# Antibody substitutions against an ApeA N-terminal domain-containing protein

## The starting design

The starting design is an antibody Fv, with heavy (HC) and light (LC) variable domains, modelled against an ApeA N-terminal domain-containing protein from Pseudomonadota.

Target: MDDLNDFYRNITFFKEYDGNSFIGRWLDYSEWNDFEYFKLEKSLLNIARMYSEKGELEQDILIGVMRIIELMMVSNWGRFEINDLDIYARYERFKYVLARLFFKEDIFLDEFDCQPKIKK

Starting design: VH: QITLKESGPTLVKPTQTLTLTCTFSGFSPSIEQPFDSWIRQPPGKALEWLASIYRNDKKYNNPSLKSRLTVTKDTSKNQVVLTMTNMDPVDTATYYCARDVFDLEKLENYMIWGQGTLVTVSS VL: DIQMTQSPSSLSTSVGDRVTITCRASQDIYNFLAWYQQKPGKAPKLLIYAASTLLSGVASRFSGSGSGTDFTFTISSLQPEDVATYFCQQDFGNTDTFGQGTKLEIK

Folding the sequences together gives this model.
Amino acid sequence: MDDLNDFYRNITFFKEYDGNSFIGRWLDYSEWNDFEYFKLEKSLLNIARMYSEKGELEQDILIGVMRIIELMMVSNWGRFEINDLDIYARYERFKYVLARLFFKEDIFLDEFDCQPKIKK
Amino acid sequence: QITLKESGPTLVKPTQTLTLTCTFSGFSPSIEQPFDSWIRQPPGKALEWLASIYRNDKKYNNPSLKSRLTVTKDTSKNQVVLTMTNMDPVDTATYYCARDVFDLEKLENYMIWGQGTLVTVSS
Amino acid sequence: DIQMTQSPSSLSTSVGDRVTITCRASQDIYNFLAWYQQKPGKAPKLLIYAASTLLSGVASRFSGSGSGTDFTFTISSLQPEDVATYFCQQDFGNTDTFGQGTKLEIK
Repeated sequence: MDDLNDFYRNITFFKEYDGNSFIGRWLDYSEWNDFEYFKLEKSLLNIARMYSEKGELEQDILIGVMRIIELMMVSNWGRFEINDLDIYARYERFKYVLARLFFKEDIFLDEFDCQPKIKK
Repeated sequence: QITLKESGPTLVKPTQTLTLTCTFSGFSPSIEQPFDSWIRQPPGKALEWLASIYRNDKKYNNPSLKSRLTVTKDTSKNQVVLTMTNMDPVDTATYYCARDVFDLEKLENYMIWGQGTLVTVSS
Repeated sequence: DIQMTQSPSSLSTSVGDRVTITCRASQDIYNFLAWYQQKPGKAPKLLIYAASTLLSGVASRFSGSGSGTDFTFTISSLQPEDVATYFCQQDFGNTDTFGQGTKLEIK
């Protein structure tokens, strides 16, 4: 459960939802926050591993993933506030991770030339 | 159900400062609103984006006008304000405010526009 | 800035005709293009967003296509109430730019 906290923080339907999460900042500010994105991505990779091992997912995880996909489908990601970030490559990476959650295959991210921006 | 209305002077003299206010009314709990914009349209000409202000108070101005434009918001009055300095007859236009809305129920993301206000800069 | 080139600047045609309007972006804007209808004295009305998606309640005779730099707006069969100015808007990035508009009239 603790290793999925960054997933639950991103789901508007759940009590864990945090306006400072990746999705929270996206919806409130049209902001792509790298620090929050890579925390969400790590939790998504954990979900993919759990599904590969068990062959099934908890209902709440399925609801949350479907919600993220819904928001991506209608979002104008071209509006993201982008300083020196390659937003197209980041968005394609995010789509790639979400598409692979259920394939029970290794997810290789080295082919995406995206490095996290560390902000303090 | 959200509506927008521009208000301010309709006649301004050259060199004066224009201040326009956009007042938002209505509410929908399923709608997120990350930013608001000001856009103008000279008579018979193309629309020109002026400035945007985000909920986190970040601001973007049209580079060709950036030193003349200030955009601010007053959350308590549900208003966004445009200030444009050193007005000139070429700035005669209909001025619109617009709000980006993210409808979480209909799953739509689009801008809604005010009715516009004509500002004439007479020499 | 991303420049939008729209053509034609005006168009006069008959009720029932197919109308085609194009916009070209100065750089890749993917599918982040909207089409608006504006009648005299009125604010712009959004018809199409994301290049090809009709907003809820918009008549099915309106359509959009294209991606990258070249975009097309089509009215399949012109109706009298479609007399208006039409324009595109790129909404990629943190600036907006608009096409010059196409004034559509009936012969």

Numbering is sequential along each chain, and antibody residues carry HC or LC. Every verdict on binding comes from scoring predicted interfaces, so neither structures nor outcomes are measured.

The HC loops cover target Leu27 to Ser30, meet the helix bearing Glu70 and Val74, and reach Arg79 and Glu81. The LC loops lie along target Asn76 to Arg79. Each design is compared with the reference, the best so far, beginning with this one.

## LC tyrosine 30 to arginine

In CDR-L1, LC Tyr30 rests against target Trp77 and Tyr88. Arginine is strongly disfavored by the calculation. No reliable pose emerges, so a loss of aromatic packing is only a possible explanation.

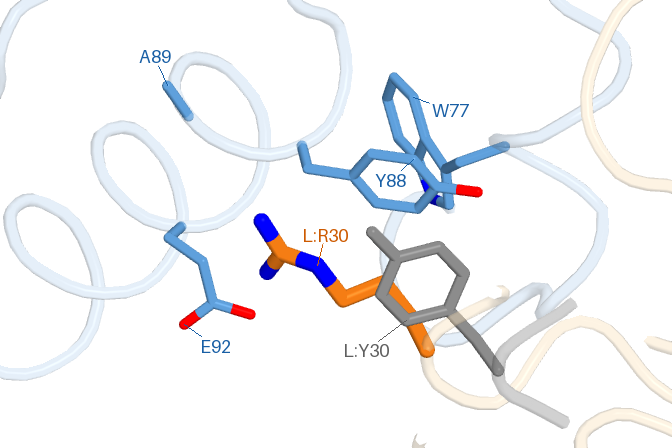
LC tyrosine 30 to arginine, with the old side chain gray, the new one orange, and target Trp77, Tyr88, Ala89 and Glu92 blue. In every panel, a dashed line is a polar contact in that particular model; the text goes by what most predictions agree on, which may be fewer bonds.

## LC aspartate 96 to serine

LC Asp96, in CDR-L3, forms a salt bridge with target Arg79. Serine is predicted to diminish binding. Its placement is uncertain, but a neutral hydroxyl cannot replace a charge pair, which probably accounts for the cost.

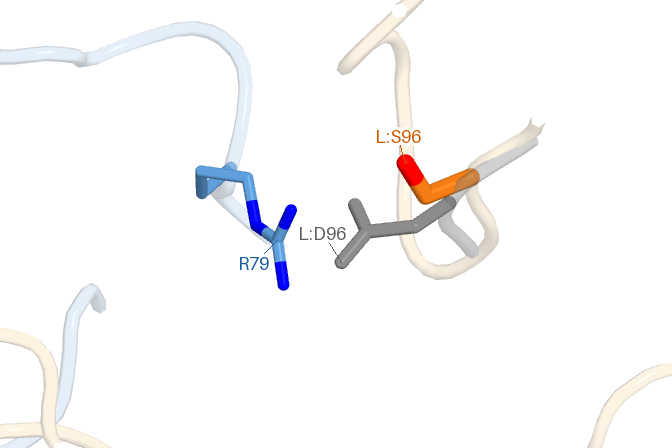
LC aspartate 96 to serine, beside target Arg79.

## HC asparagine 109 to isoleucine

HC Asn109 of CDR-H3 hydrogen-bonds to the backbone of target Asn76. With isoleucine, the design is far less likely to bind, by the model. There is no dependable pose to inspect, though a branched hydrocarbon plausibly suits a polar backbone less well than an amide does.

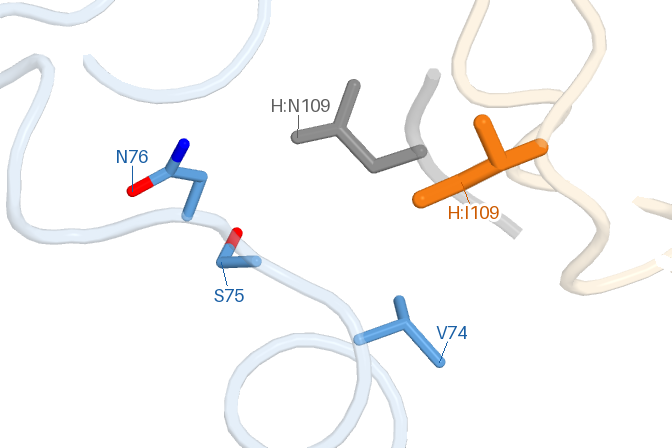
HC asparagine 109 to isoleucine, overlaid on the reference pose with target Val74, Ser75 and Asn76.

## HC proline 34 to isoleucine

The ring of HC Pro34, in CDR-H1, lies against target Tyr29. The isoleucine design is greatly inferior by the score and cannot be positioned with confidence. Both residues are nonpolar, so proline's compact shape or its restraint of the backbone may be what matters.

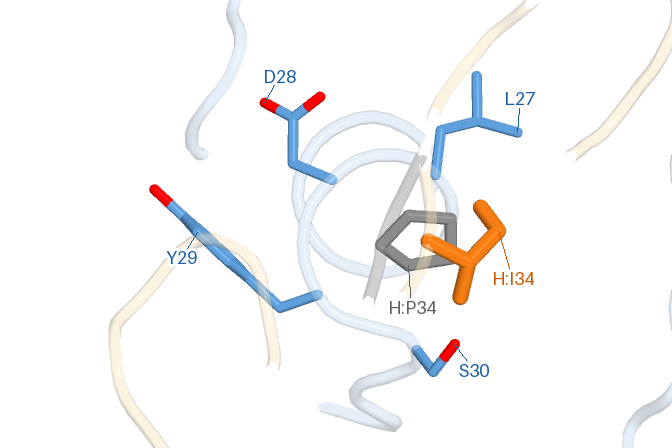
HC proline 34 to isoleucine, overlaid on the reference pose with target Leu27 to Ser30.

## HC asparagine 56 to histidine

HC Asn56 also touches target Tyr29, from CDR-H2. Histidine is predicted to diminish binding sharply. The bulkier ring may not fit here, although the modelled complex is too uncertain to show a clash.

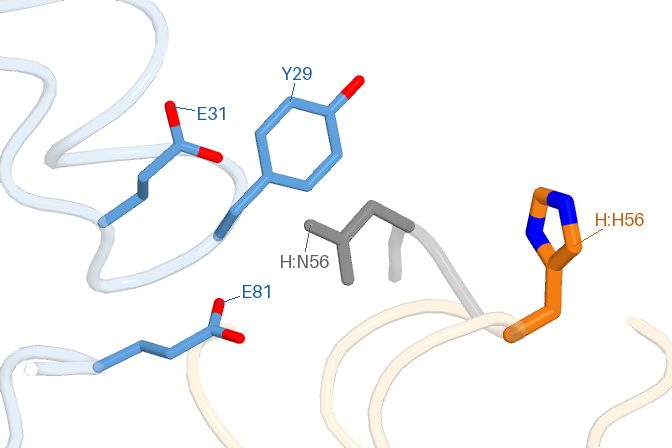
HC asparagine 56 to histidine, overlaid on the reference pose with target Tyr29, Glu31 and Glu81.

## HC tyrosine 54 to phenylalanine and LC aspartate 91 to serine

HC Tyr54 in CDR-H2 contacts target Ser30, while LC Asp91 in CDR-L3 hydrogen-bonds to target Asn76 through both backbone and side chain. The calculation disfavors the pair of substitutions and settles on no trustworthy pose. Losing either the ring hydroxyl or the carboxylate could disturb polar contacts, and their effects cannot be separated.

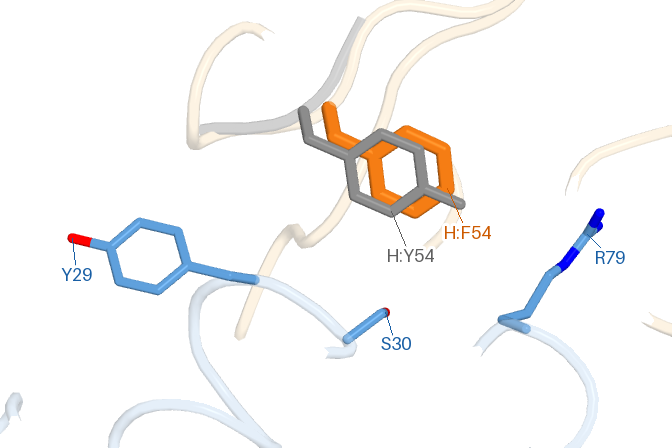
HC tyrosine 54 to phenylalanine, near target Tyr29, Ser30 and Arg79.

## HC glutamate 32 to arginine

HC Glu32 in CDR-H1 leans on target Leu27, with its negative charge close to target Asp28. Arginine is predicted to boost binding, and this design becomes the reference.

HC Arg32 keeps the Leu27 contact and forms a salt bridge with Asp28, although HC Lys58 stops packing against target Glu81. The likely benefit is that repulsion becomes attraction while the side chain's nonpolar stem still covers the leucine.

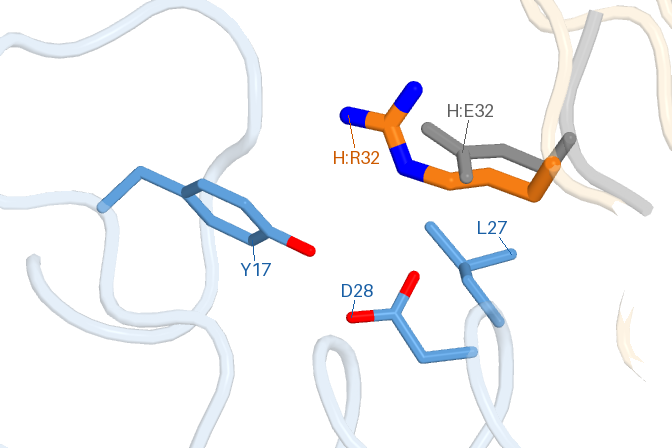
HC glutamate 32 to arginine, with target Tyr17, Leu27 and Asp28.

## HC tyrosine 60 to arginine

In the new reference, HC Tyr60 of CDR-H2 only grazes target Glu81. Arginine is about equal by the score and is not kept. It makes marginal contact with target Arg79 and Glu81, while LC Phe92 leaves target Ile82 and LC Asn94 loses its hydrogen bond to the Arg79 backbone. Merely placing a charge near its opposite seems to offer little.

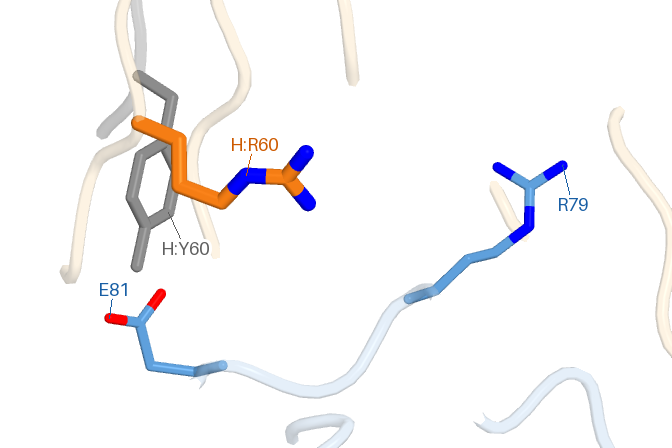
HC tyrosine 60 to arginine, near target Arg79 and Glu81.

## HC arginine 55 to histidine and LC asparagine 94 to arginine

HC Arg55 in CDR-H2 forms a salt bridge with target Asp28 and lies against Tyr29. LC Asn94 in CDR-L3 hydrogen-bonds to the backbone of target Arg79. By the model, the design with both substitutions is less likely to bind.

HC His55 retains Tyr29 but loses the salt bridge, and LC Arg94 trades the backbone bond for a faint contact with target Asn83. Other contacts shift: CDR-H2 gains some at target Arg79 and Glu81, while the LC loses some at Asn76, Gly78 and Ile82. The missing polar bonds are plausible causes, but neither substitution can be blamed alone.

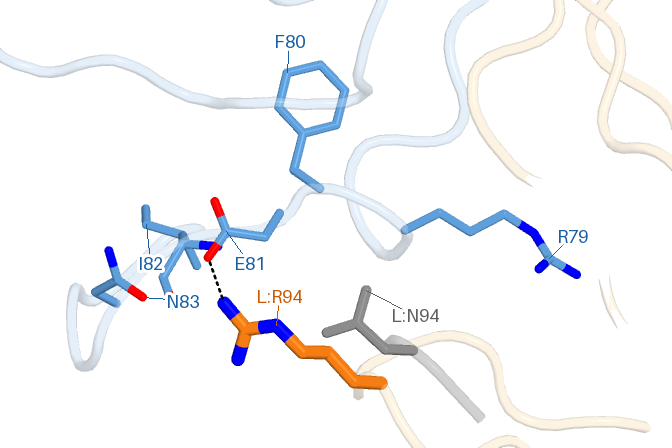
LC asparagine 94 to arginine, alongside target Arg79 to Asn83.

## LC tyrosine 30 to lysine

LC Tyr30 now rests against target Tyr88. Lysine is neither favored nor disfavored by the calculation, so tyrosine stays.

Lysine preserves that contact, and new ones appear elsewhere, including a salt bridge from LC Asp91 to target Arg79. A ring is therefore apparently dispensable here, and positive charge tolerable. Arginine was tested on a different reference, and the contacts do not explain why it fared so much worse.

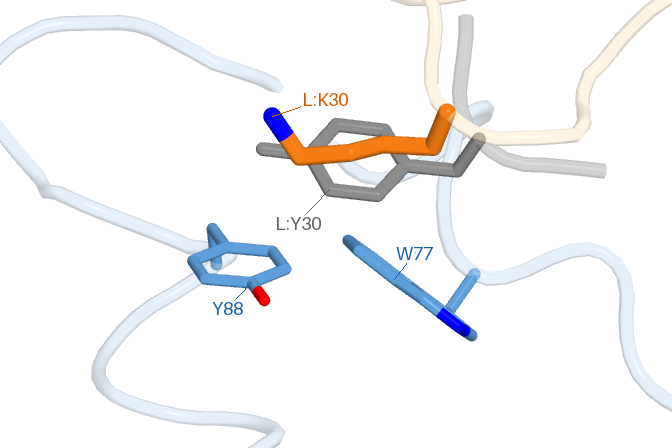
LC tyrosine 30 to lysine, with target Trp77 and Tyr88.

## LC glycine 93 to leucine

LC Gly93 in CDR-L3 shares a main-chain hydrogen bond with target Gly78. Leucine is predicted to leave binding about the same and is not carried forward. The bond survives, and leucine reaches target Ile82 as LC Phe92 loses it. One nonpolar contact may simply replace another.

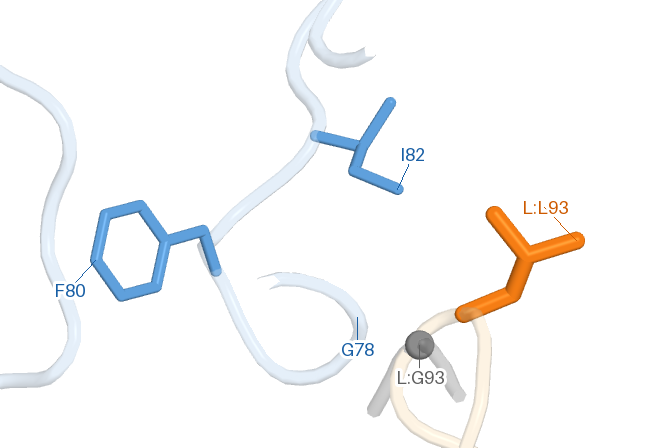
LC glycine 93 to leucine, with target Gly78, Phe80 and Ile82.

## HC phenylalanine 102 to isoleucine

HC Phe102 in CDR-H3 spans target Leu27, Leu71, Val74 and Ser75. The isoleucine design is superior by the score and becomes the reference, retaining HC Arg32.

Of those partners, isoleucine keeps only Leu27, but HC Asn109 now meets target Val74 and LC Phe92 meets target Trp77. The smaller side chain may let neighboring residues settle more comfortably. A residue with many contacts is not necessarily the best fit.

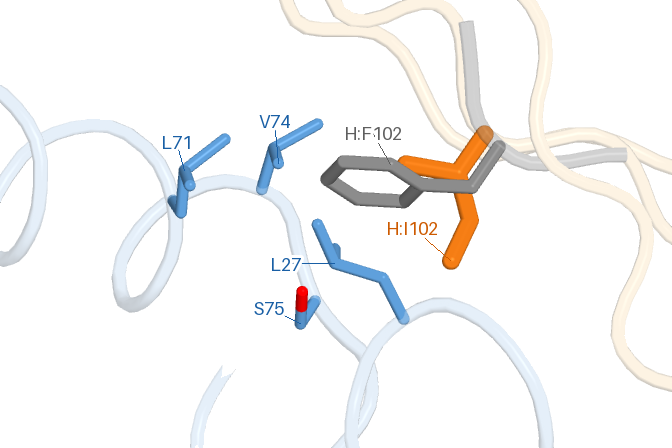
HC phenylalanine 102 to isoleucine, with target Leu27, Leu71, Val74 and Ser75.

## HC glutamate 108 to phenylalanine

HC Glu108 in CDR-H3 just brushes target Val74. Phenylalanine is disfavored by the calculation. The ring hardly engages Val74 either, while HC Asn109 loses that residue and LC Tyr30 and LC Phe92 both lose target Trp77. The added bulk seems to unsettle the interface without finding a surface of its own.

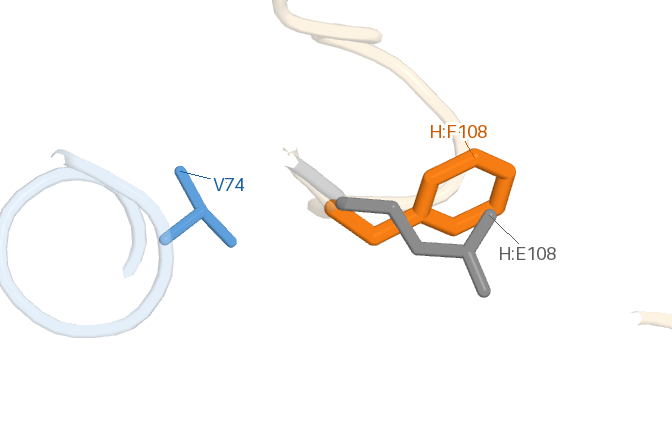
HC glutamate 108 to phenylalanine, near target Val74.

## HC asparagine 56 to aspartate

HC Asn56, still against target Tyr29, is replaced by an acid of nearly the same shape. The design is about as likely to bind, by the model, and the reference stands.

Aspartate keeps Tyr29 but brings negative charge near target Glu31. HC Lys58 gains a bond to the Tyr29 backbone, while HC Leu107 and LC Asn94 each lose a contact. Taken with the histidine result, this suggests that size matters more than charge here.

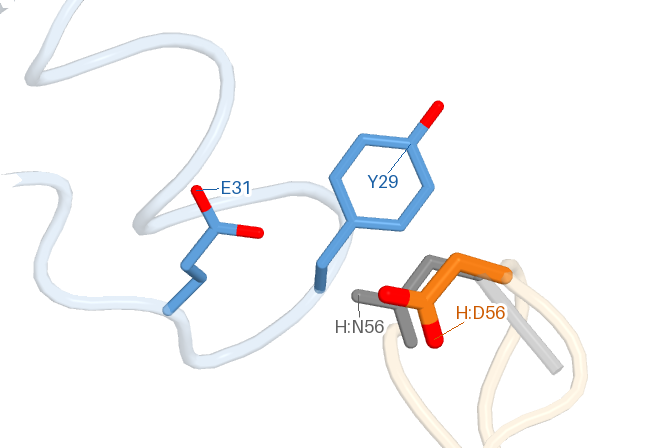
HC asparagine 56 to aspartate, with target Tyr29 and Glu31.

## HC proline 34 to asparagine

HC Pro34 remains in contact with target Tyr29 in the reference. Asparagine is predicted to diminish binding. It hydrogen-bonds to target Ser30 instead, and both HC Arg32 and HC Ile102 come away from target Leu27. With polar and nonpolar replacements both disfavored, proline probably helps shape the loop for packing.

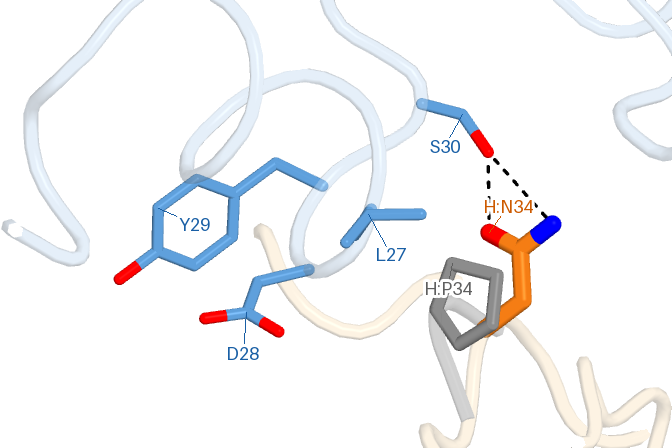
HC proline 34 to asparagine, beside target Leu27 to Ser30.

## HC leucine 104 to isoleucine and LC threonine 95 to tyrosine

HC Leu104 in CDR-H3 contacts target Leu27, and its backbone hydrogen-bonds to target Arg67. LC Thr95 in CDR-L3 scarcely reaches target Arg79. Together the substitutions are favored by the calculation, and both are carried forward.

HC Ile104 keeps both interactions and adds target Thr12 and Leu71, whereas LC Tyr95 has no consistent target partner. HC Tyr54 shifts from target Ser30 to Tyr29, and the LC Gly93 backbone gains a bond to Arg79, although some packing at target Val74 and Trp77 is lost. Isoleucine's branching may fit the nonpolar patch better, but tyrosine could act indirectly, and neither is tested alone.

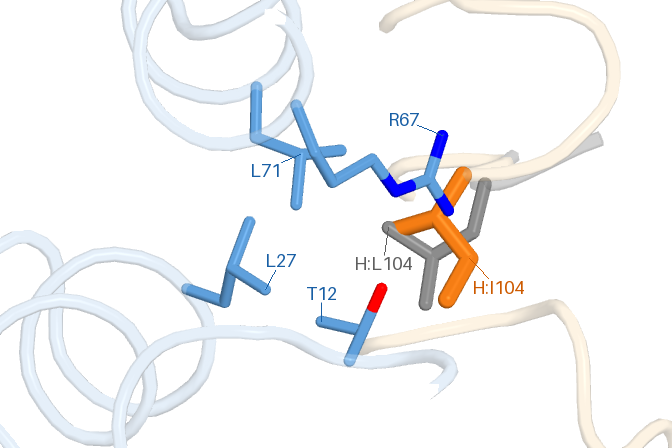
HC leucine 104 to isoleucine, with target Thr12, Leu27, Arg67 and Leu71.

## The resulting design

The best design overall combines HC Arg32, HC Ile102, HC Ile104 and LC Tyr95. It is far superior to the start by the score, and its interface is confidently predicted.

Sequence: VH: QITLKESGPTLVKPTQTLTLTCTFSGFSPSIRQPFDSWIRQPPGKALEWLASIYRNDKKYNNPSLKSRLTVTKDTSKNQVVLTMTNMDPVDTATYYCARDVIDIEKLENYMIWGQGTLVTVSS VL: DIQMTQSPSSLSTSVGDRVTITCRASQDIYNFLAWYQQKPGKAPKLLIYAASTLLSGVASRFSGSGSGTDFTFTISSLQPEDVATYFCQQDFGNYDTFGQGTKLEIK

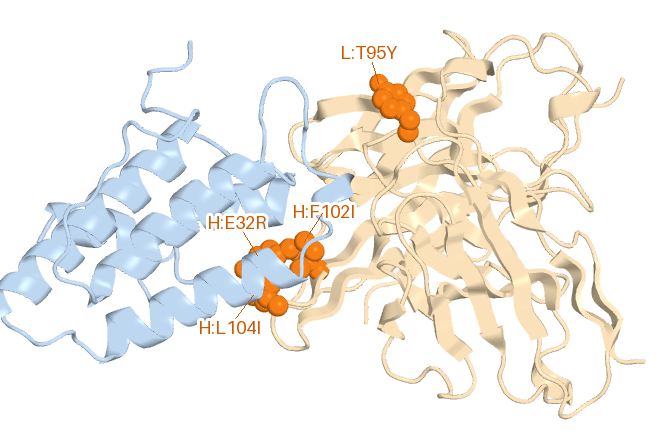
The whole complex, with the target pale blue, the antibody pale orange, and side chains that differ from the start as orange spheres.

## What this target wants from a binder

The predictions favor branched aliphatic side chains on the nonpolar surface around target Leu27, Leu71 and Val74, supplied by HC Ile102, HC Ile104 and HC Leu107. Near target Asp28 they favor positive charge, with arginine at HC 32 and probably HC 55, although only the latter retains its salt bridge in the best design. Against target Tyr29, they favor proline at HC 34 and a small side chain such as asparagine or aspartate at HC 56.

Along target Asn76 to Arg79, the preferred partners are polar: an amide at HC 109, an acid at LC 96 and possibly LC 91, and backbone hydrogen bonds from LC 93. HC 60 and LC 93 each tolerate the replacement tried, without gain.

By the model, the things to avoid are an acid facing target Asp28, replacing HC Pro34, histidine at HC 56, phenylalanine at HC 108, and removing the polar partners of target Asn76 and Arg79. Arginine at LC 30 also warrants caution, even though lysine is tolerated there.